Substitutions in a nanobody designed against a Microbacterium DUF4440 protein

The target is a DUF4440 domain-containing protein from Microbacterium.

Target sequence: MIDTITDVADRIRDAEIALLTSSVRQDARRLRELLHPDFTEIGRSGRMWTRADLLVDLVEEPTRATPDTDEWTFQPLGADAVLVTFRVIAGSRISRHSSIWDTTGDEPTLRFHQGTDLSDGTRP

Starting nanobody, numbered sequentially along its chain: EVQLVESGGGLVQPGRSLTLSCAASGFTFRNKEMGWYRQAPGKQRELVAAIWRSSTNYADSVKGRFTISRDNAKNSIYLQMNSLRPEDTALYYCAADFSLGSADYWGQGTQVTVSS

Predicted structure:
């Protein structure tokens, strides 16, 4: 596939990178702008997390460098959603992430996320 | 900086018990999901037990034998391992799981060996 670089894909990639950035992760107002009200995540242990849960959890997170990302894909799911996959490289750990972004509003909002470690078999 | 330090591993006979400890520092502990994971030689790392506040989750292979607990005053989690079996032999890791999965932290591990 020729790389899909569109205004929507570029905005979603910037938003995913913002969600990996400590100053954004520690800012509840920015998180509410980026996370859909009905957002859910399946965590490494298999636990389901809501937007409200993340707002409590992330604000108290220690500051760290924004990890690198690569292998981005963007797949429209009709007119209102985009399926996104990418890798996150944090030191020696690599994980692959799947996200669904809601595109019905003026700015995209993250509706669902799940990550899988590439170097271990972590399961719920 | 975040640090996770495991202790309590060792060589034990089948049927015996062992308690693992993990001391955490460098983050607000009380609201963080914490977990024990293990990796046997040649196998993938697997969840053993996780705890968030008072909610616990266990791998099927350890249910009824292992108990995870936390002490927020000591910034520590524990794994009580009863009725140990040779298949429990592994390197046991403490982990702090951050939401959106991008910044997980792991200890260096403590070895548990169950052998006659």
């Amino acid at each position: 596939m020729i790389d899909t670089i569109t205004d929507v894909a570029d905005r979603i990639r910037d938003a995913e990178i913002a969600l990996l950035t400590s100053s954004v992760r520690q800012d509840a107002r920015r998180l509410r702008e980026l996370l859909h009200p009905d957002f859910t995540e399946i965590g490494r242990s298999g636990r389901m997390w809501t937007r409200a849960d993340l707002l409590v959890d992330l604000v108290e997170e220690p500051t760290r460098a924004t990890p690198d990302t690569d292998e981005w894909t963007f797949q429209p799911l009709g007119a209102d959603a985009v399926l996104v996959t990418f890798r996150v490289i944090a030191g020696s750990r690599i994980s692959r992430h799947s996200s669904i972004w809601d595109t019905t509003g003026d700015e995209p909002t993250l509706r669902f996320h799940q990550g899988t470690d590439l170097s271990d078999g972590t399961r719920p | 900086e975040v640090q996770l330090v495991e202790s309590g591993g060792g060589l034990v006979q089948p049927g015996r018990s062992l308690t693992l400890s993990c001391a955490a520092s460098g983050f607000t502990f009380r609201n963080k999901e914490m977990g024990w994971y293990r990796q046997a030689p040649g196998k993938q790392r697997e969840l053993v037990a996780a705890i968030w506040r008072s909610s616990t989750n266990y791998a099927d292979s350890v249910k009824g034998r292992f108990t995870i607990s936390r002490d927020n005053a000591k910034n520590s989690i524990y794994l009580q391992m009863n009725s140990l079996r040779p298949e429990d032999t592994a390197l046991y890791y403490c982990a702090a799981d951050f939401s959106l999965g991008s910044a997980d932290y792991w200890g260096q591990g403590t070895q548990v060996t169950v052998s006659s």

All structures and binding effects described here are computed predictions rather than measurements.

Trial 1. What does Asn57Ile do in the binder's CDR2, where the asparagine hydrogen-bonds to the backbone of target Ser45?

Result: Computed binding goes up, and this variant becomes the baseline for further substitutions. Ile57 rests against target Arg47, suggesting that nonpolar contact with the arginine's long side chain outweighs the lost bond.

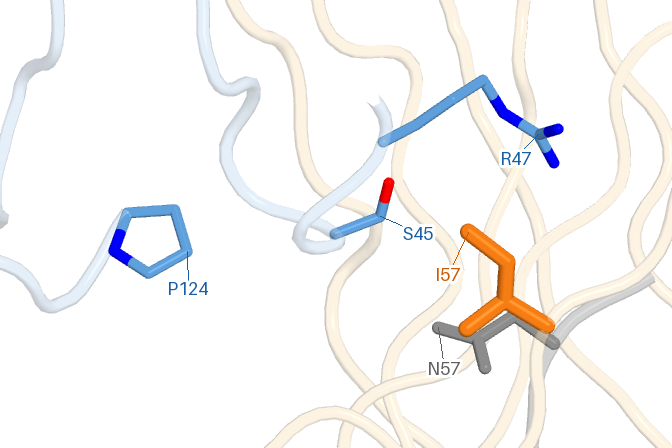
Asn57Ile, with the old side chain gray, the new one orange, and target residues including Ser45 and Arg47 blue. Only one of the repeated predictions is pictured each time, with dashes for its possible hydrogen bonds; some don't hold up in repeat predictions, and the text doesn't count them.

Trial 2. Binder Glu33 in CDR1 hydrogen-bonds to target Ser45, forms a salt bridge with Arg47 and touches Trp49. In CDR2, Trp52 lies against target Arg47 and Trp49, and binder Ser55 hydrogen-bonds to that arginine. What follows from Glu33Asp/Trp52Tyr/Ser55Ile?

Result: Computed binding goes down sharply, so the baseline stands. Asp33 loses the bond to target Ser45 and Ile55 only grazes target Arg47, while Tyr52 keeps its partners. The missing hydrogen bonds are a plausible cause.

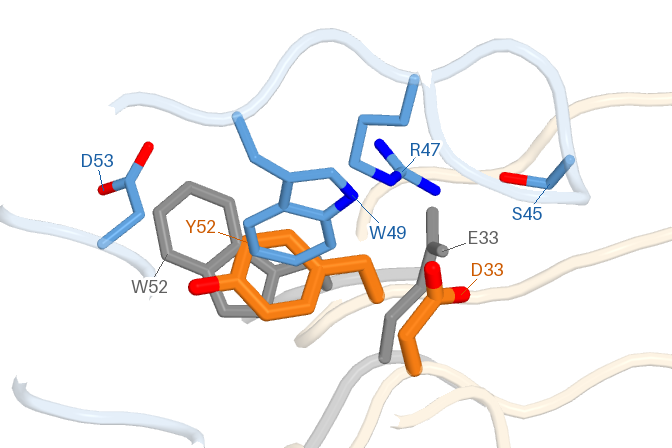
Glu33Asp/Trp52Tyr beside target Ser45, Arg47 and Trp49.

Trial 3. In CDR3, Ser99 hydrogen-bonds to target Arg25, Glu41 and Asp57 and touches Leu54. How does Ser99Leu fare?

Result: Computed binding is about the same, and serine stays. Leucine keeps the backbone bond to target Arg25 and lies against Glu41, Trp49 and Leu54, apparently making up in packing what it loses in hydrogen bonding.

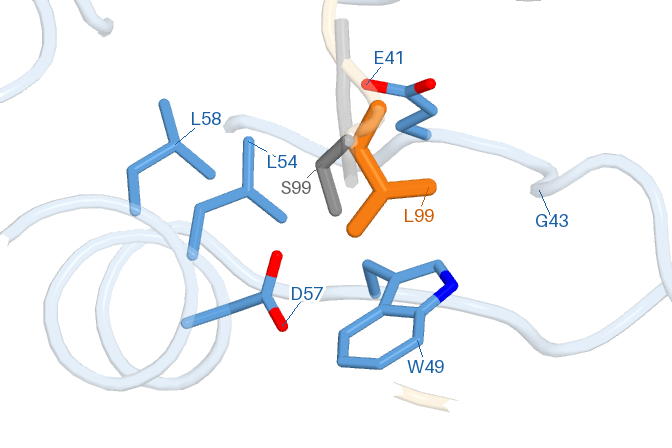
Ser99Leu among target Glu41, Trp49, Leu54 and Asp57.

Trial 4. What about Asp97Leu, at a CDR3 aspartate that forms a salt bridge with target Arg44 and hydrogen-bonds to its backbone?

Result: Computed binding holds level, and the substitution is dropped. Leu97 leaves target Arg44 and merely brushes Ser45, so the salt bridge seems dispensable.

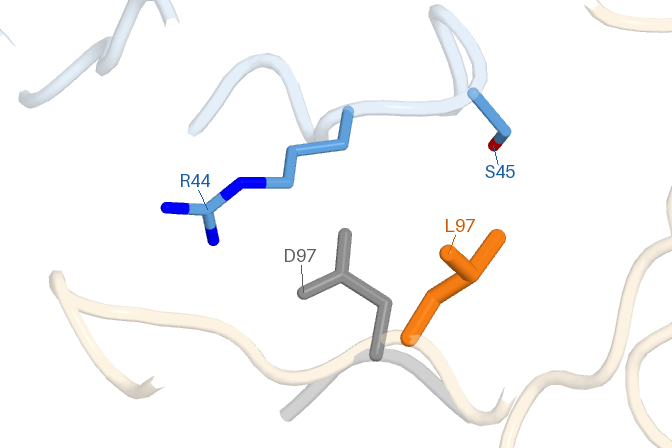
Asp97Leu near target Arg44 and Ser45.

Trial 5. Binder Ile57 touches target Arg47. In CDR3, Phe98 meets target Glu61 and Pro62, while Leu100 nestles among target Leu19, Phe39, Leu54 and His113. What comes of Ile57Asp/Phe98Lys/Leu100Asp?

Result: Computed binding goes down steeply, with no reliable placement of the binder, and nothing is kept. Putting a charge into Leu100's largely hydrophobic pocket is probably costly, though the other substitutions may share the blame.

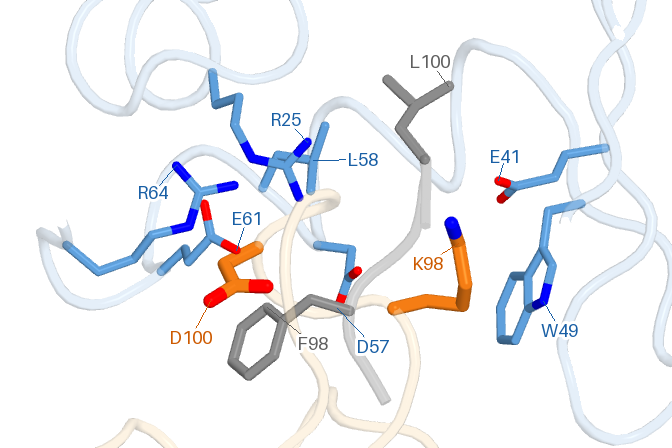
Phe98Lys/Leu100Asp overlaid on the baseline pose, with target Arg25, Glu41, Leu58 and Glu61.

Trial 6. What does Trp52Tyr do alone, at the CDR2 ring lying against target Arg47 and Trp49?

Result: There is little change in computed binding, and the baseline keeps tryptophan. Tyrosine touches the same residues, so either aromatic ring appears to serve.

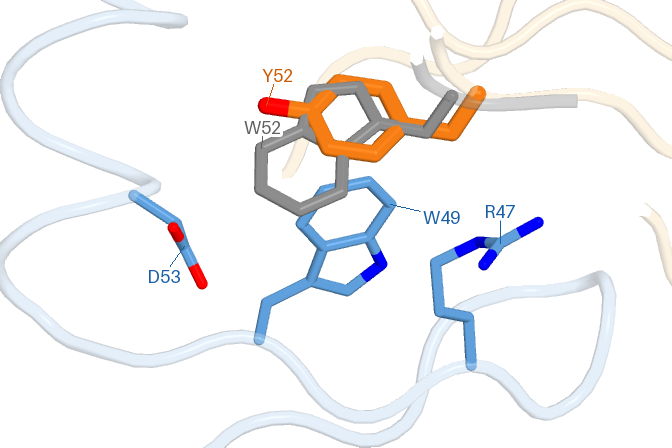
Trp52Tyr with target Arg47, Trp49 and Asp53.

Trial 7. And what does Glu33Asp do alone, at the CDR1 contact with target Ser45, Arg47 and Trp49?

Result: Computed binding goes down a long way, and glutamate stays. Aspartate retains the salt bridge but loses the bond to target Ser45, and binder Ser55 lets go of target Arg47. Being one carbon shorter, it probably cannot support this network. This substitution could by itself account for trial 2.

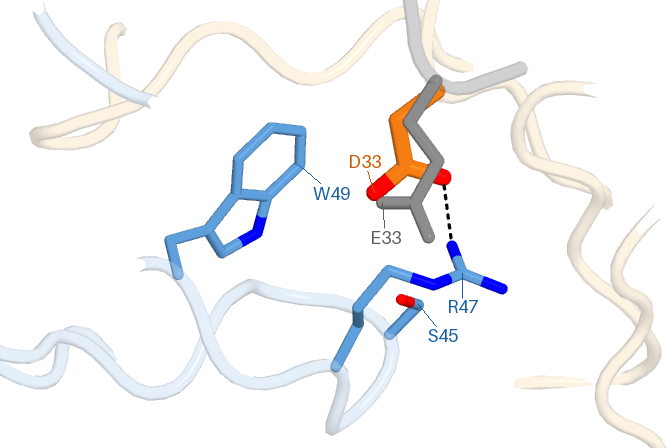
Glu33Asp facing target Ser45, Arg47 and Trp49.

Trial 8. CDR1's Phe27 leans on target Pro62, binder Glu33 links target Ser45 and Arg47, and CDR3's Ala103 skims target Arg25, Glu61 and Arg64. What happens with Phe27His/Glu33Ile/Ala103Val?

Result: Computed binding goes down heavily, no dependable complex emerges, and the set is discarded. Isoleucine cannot make glutamate's polar contacts, a likely cause that this trial does not isolate.

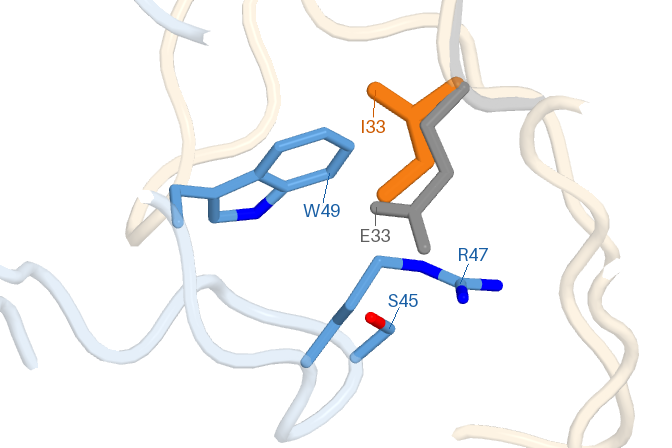
Glu33Ile overlaid on the baseline pose, beside target Ser45, Arg47 and Trp49.

Trial 9. In CDR3, Asp97 and Asp104 pair with target Arg44, with Asp104 also near the like-charged target Asp117. Binder Ser102 hydrogen-bonds to target Arg64. How does Asp97Ser/Ser102Met/Asp104Asn compare?

Result: Computed binding hardly moves, and the baseline stands. Ser97 has no lasting contact, Asn104 still touches target Arg44, and Met102 meets target Arg64 while its backbone bonds to Arg44. New contacts and reduced repulsion may offset the lost salt bridges.

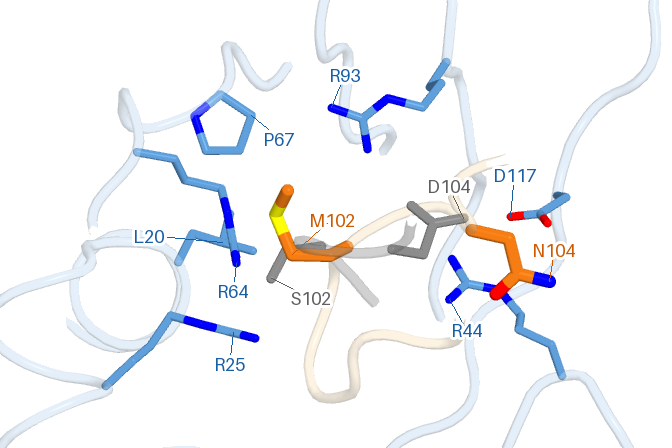
Ser102Met/Asp104Asn near target Arg44, Arg64, Arg93 and Asp117.

Trial 10. Binder Glu33 bonds to target Ser45 and Arg47. In CDR3, Phe98 covers target Glu61 and Pro62, and Gly101 lightly contacts target Glu41, Ser95, His97 and His113. What is the effect of Glu33Trp/Phe98Asn/Gly101Ser?

Result: Computed binding goes down sharply, leaving the binder's position uncertain, and none is retained. Losing Glu33 is again a plausible cause, although the CDR3 substitutions may contribute.

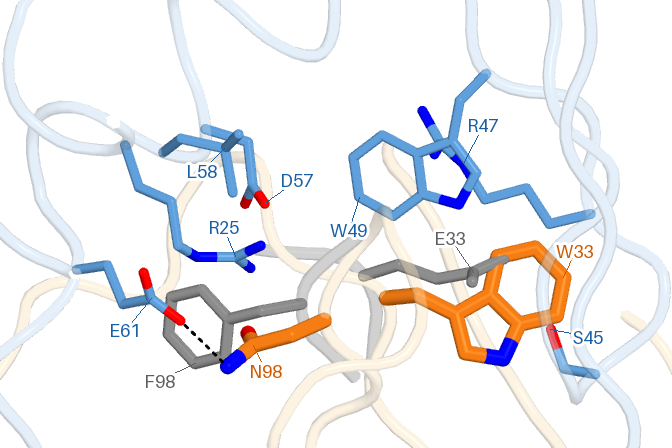
Glu33Trp/Phe98Asn with target Ser45, Arg47, Trp49 and Glu61.

Trial 11. What does Leu100Ser do where CDR3 sits among target Leu19, Phe39, Leu54 and His113?

Result: Computed binding goes down, so leucine remains. Serine preserves the backbone hydrogen bond to target Glu41 but loses the pocket contacts, which suggests that hydrophobic filling matters here.

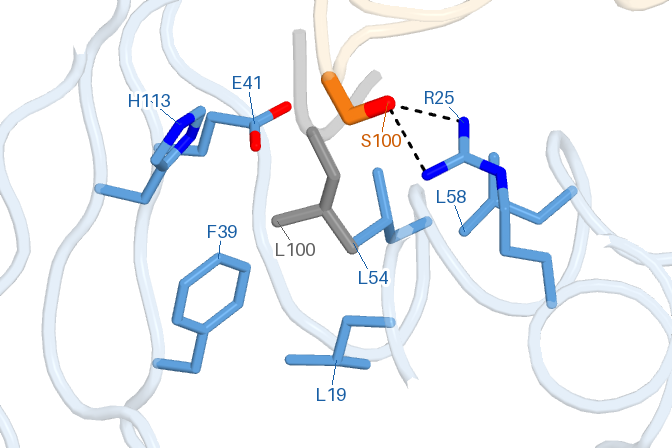
Leu100Ser amid target Leu19, Phe39, Glu41, Leu54 and His113.

Trial 12. How does Asp97Trp fare, replacing a CDR3 salt-bridge partner of target Arg44?

Result: Computed binding goes down, and aspartate stays. Trp97 lies against that arginine, while the binder's framework residues Tyr37 and Trp106 lose contact with it. Since leucine and serine are tolerated here, bulk is a likelier cause than lost charge.

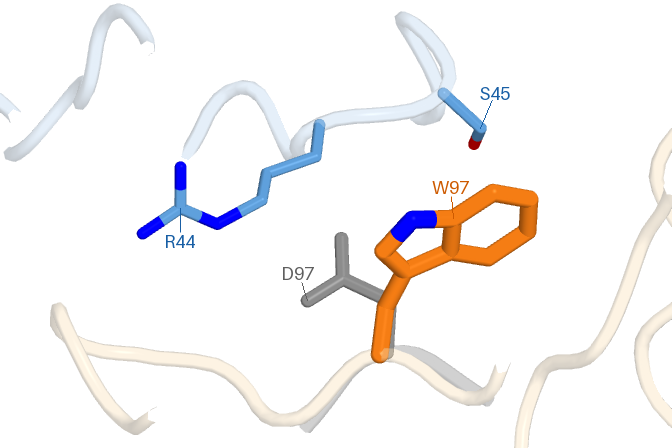
Asp97Trp next to target Arg44 and Ser45.

Trial 13. Binder Ser99 bonds to target Arg25, Glu41 and Asp57. Further along CDR3, Ala103 makes only glancing contacts, and Asp104 pairs with target Arg44 near Asp117. What follows from Ser99Leu/Ala103Gly/Asp104Asn?

Result: Computed binding goes up, and all three enter the baseline. Leu99 contacts target Glu41, Trp49, Leu54 and Asp57, while binder Gly103 touches little. Asn104 gains a backbone bond to target Arg93, and CDR1 gains bonds to target Glu60 and Glu61. Less repulsion from target Asp117 and a more flexible loop may work together, as Ser99Leu alone is neutral, and so is Asp104Asn in other company.

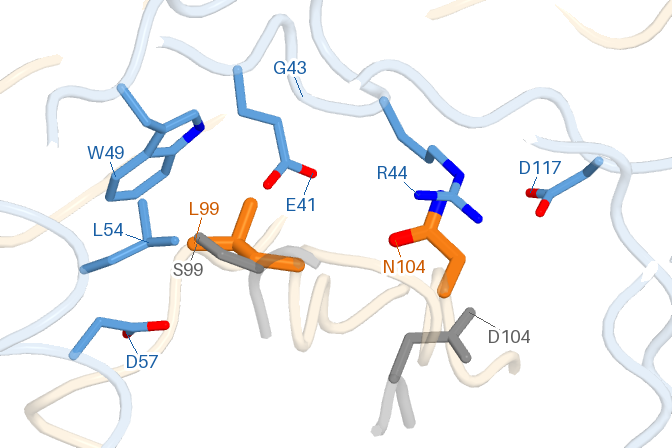
Ser99Leu/Asp104Asn with target Arg44, Trp49, Leu54 and Asp117.

Trial 14. Binder Phe98 now touches target Glu61 and bonds through its backbone to Arg25, while binder Asn104 contacts target Arg44 and Arg93. What about Phe98Glu/Asn104His?

Result: Computed binding is essentially unchanged, and neither is adopted. Glu98 forms a salt bridge with target Arg64 but sits near the like-charged Glu61, and His104 hydrogen-bonds to target Asp117. Gains and losses may cancel.

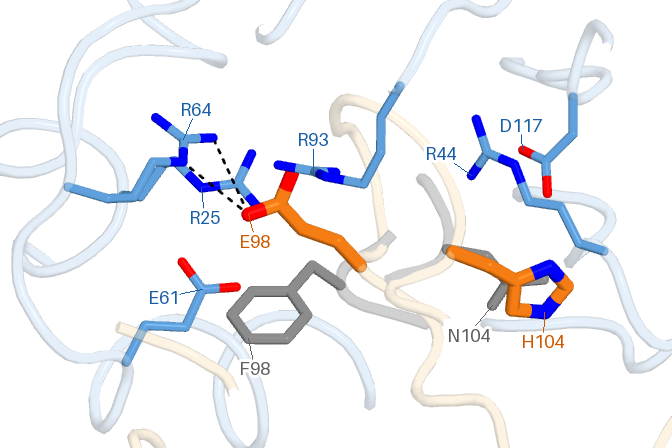
Phe98Glu/Asn104His near target Arg44, Glu61, Arg64 and Asp117.

Trial 15. CDR1's Gly26 grazes target Pro62. In CDR3, Phe98 meets target Arg25 and Glu61, and Leu99 lies against target Glu41, Trp49, Leu54 and Asp57. What does Gly26Arg/Phe98Lys/Leu99Thr do?

Result: Computed binding goes down by a wide margin, and the baseline holds. Arg26 finds no stable partner, Lys98 loses the backbone bond to target Arg25, and Thr99 hydrogen-bonds to target Asp57. Binder Thr28 also parts from target Glu60. Both loops may be unsettled, but no single substitution can be blamed.

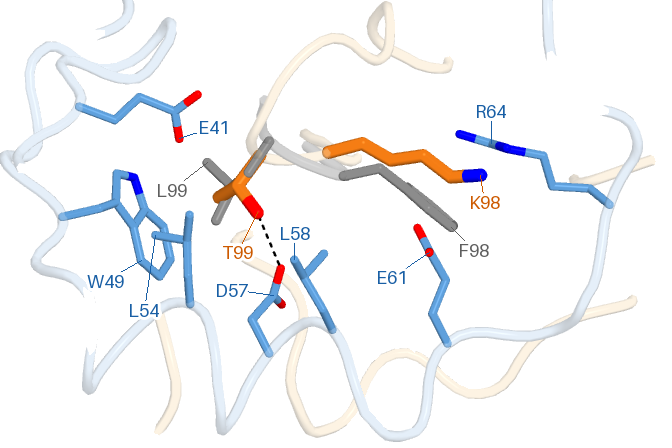
Phe98Lys/Leu99Thr beside target Trp49, Leu54, Asp57 and Glu61.

Trial 16. What happens with Leu99Val alone, at the CDR3 contact with target Glu41, Trp49, Leu54 and Asp57?

Result: Computed binding stays about level, and leucine is kept. Valine touches target Trp49, Leu54, Asp57 and Leu58 and retains the backbone bond to Arg25, so a smaller nonpolar group seems sufficient.

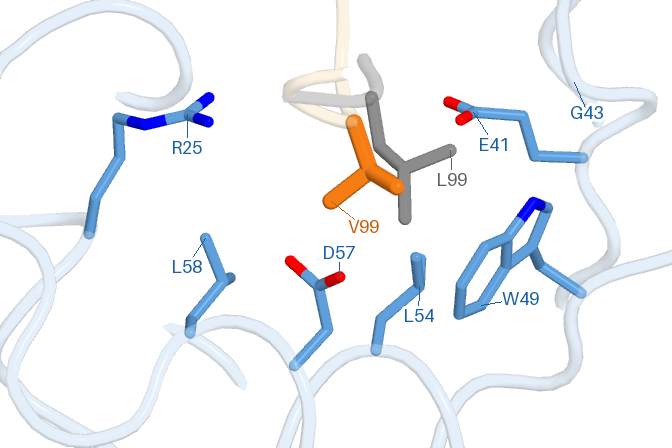
Leu99Val among target Trp49, Leu54, Asp57 and Leu58.

Trial 17. In CDR2, Ala50 makes only faint contact with target Ser45 and Arg47. How does Ala50Gln compare?

Result: Computed binding goes down steeply, and alanine stays. Glutamine touches target Ser45 and hydrogen-bonds to Arg47, but binder Leu47 loses contact with that serine and binder Ser55 loses its backbone bond to that arginine. The larger side chain probably crowds the existing network.

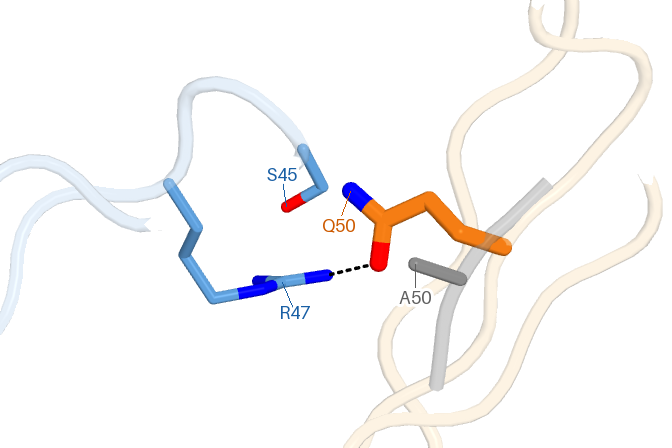
Ala50Gln facing target Ser45 and Arg47.

Trial 18. Binder Trp52 rests on target Arg47, Trp49 and Asp53, and binder Leu99 on target Glu41, Trp49, Leu54 and Asp57. What comes of Trp52Tyr/Leu99Arg?

Result: Computed binding goes up, and both are kept. Target Asp57 gains a hydrogen bond from binder Tyr52 and salt bridges with binder Arg99 and Arg53, while losing its bridge to binder Lys32. Arg99 also runs along target Trp49, Leu54 and Leu58. Its hydrocarbon stem and charged tip plausibly suit this hydrophobic patch with an acidic edge. Trp52Tyr alone is neutral on an earlier baseline, but arginine is untested alone, so the credit belongs to the pair.

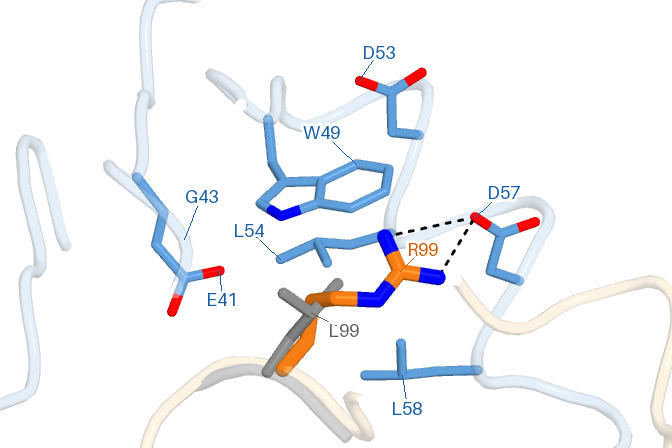
Leu99Arg with target Trp49, Leu54, Asp57 and Leu58.

The best design overall carries Trp52Tyr/Asn57Ile/Ser99Arg/Ala103Gly/Asp104Asn. Its computed binding is far above that of the start, and its interface is predicted with confidence.

Final sequence: EVQLVESGGGLVQPGRSLTLSCAASGFTFRNKEMGWYRQAPGKQRELVAAIYRSSTIYADSVKGRFTISRDNAKNSIYLQMNSLRPEDTALYYCAADFRLGSGNYWGQGTQVTVSS

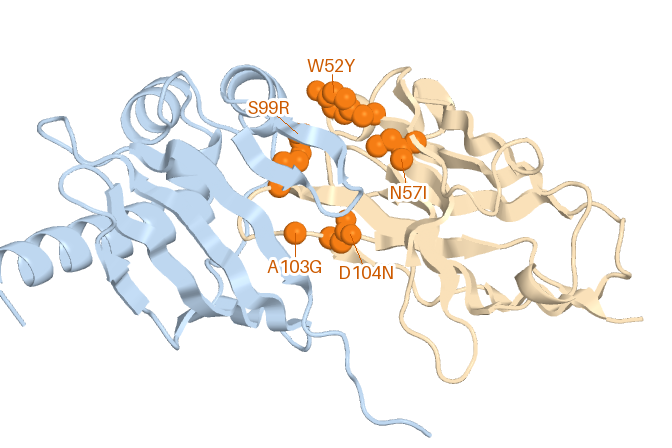
The whole final complex, with the target pale blue, the binder pale orange and the side chains that differ from the start as orange spheres.

What does this target want from a binder? The predictions favor glutamate at binder position 33, long enough to engage both target Ser45 and Arg47, and leucine at 100 to fill the pocket of target Leu19, Phe39, Leu54 and His113. Around the glutamate, they favor a small residue at 50, an aromatic ring at 52 and nonpolar isoleucine at 57, with Ser55's hydrogen bonds intact.

In combination, they also favor binder Tyr52 and Arg99 converging on target Asp57, and glycine at 103 with a neutral residue at 104 near target Asp117. Polar and basic CDR1 residues meet target Glu60 and Glu61 in the model, though their contribution is untested.

Binder positions 97 and 99 accept varied side chains. The predictions argue against shortening or replacing Glu33, making 100 small and polar, or adding the bulk of glutamine at 50 or tryptophan at 97. Lysine at 98 is also suspect, although it appears only alongside other substitutions.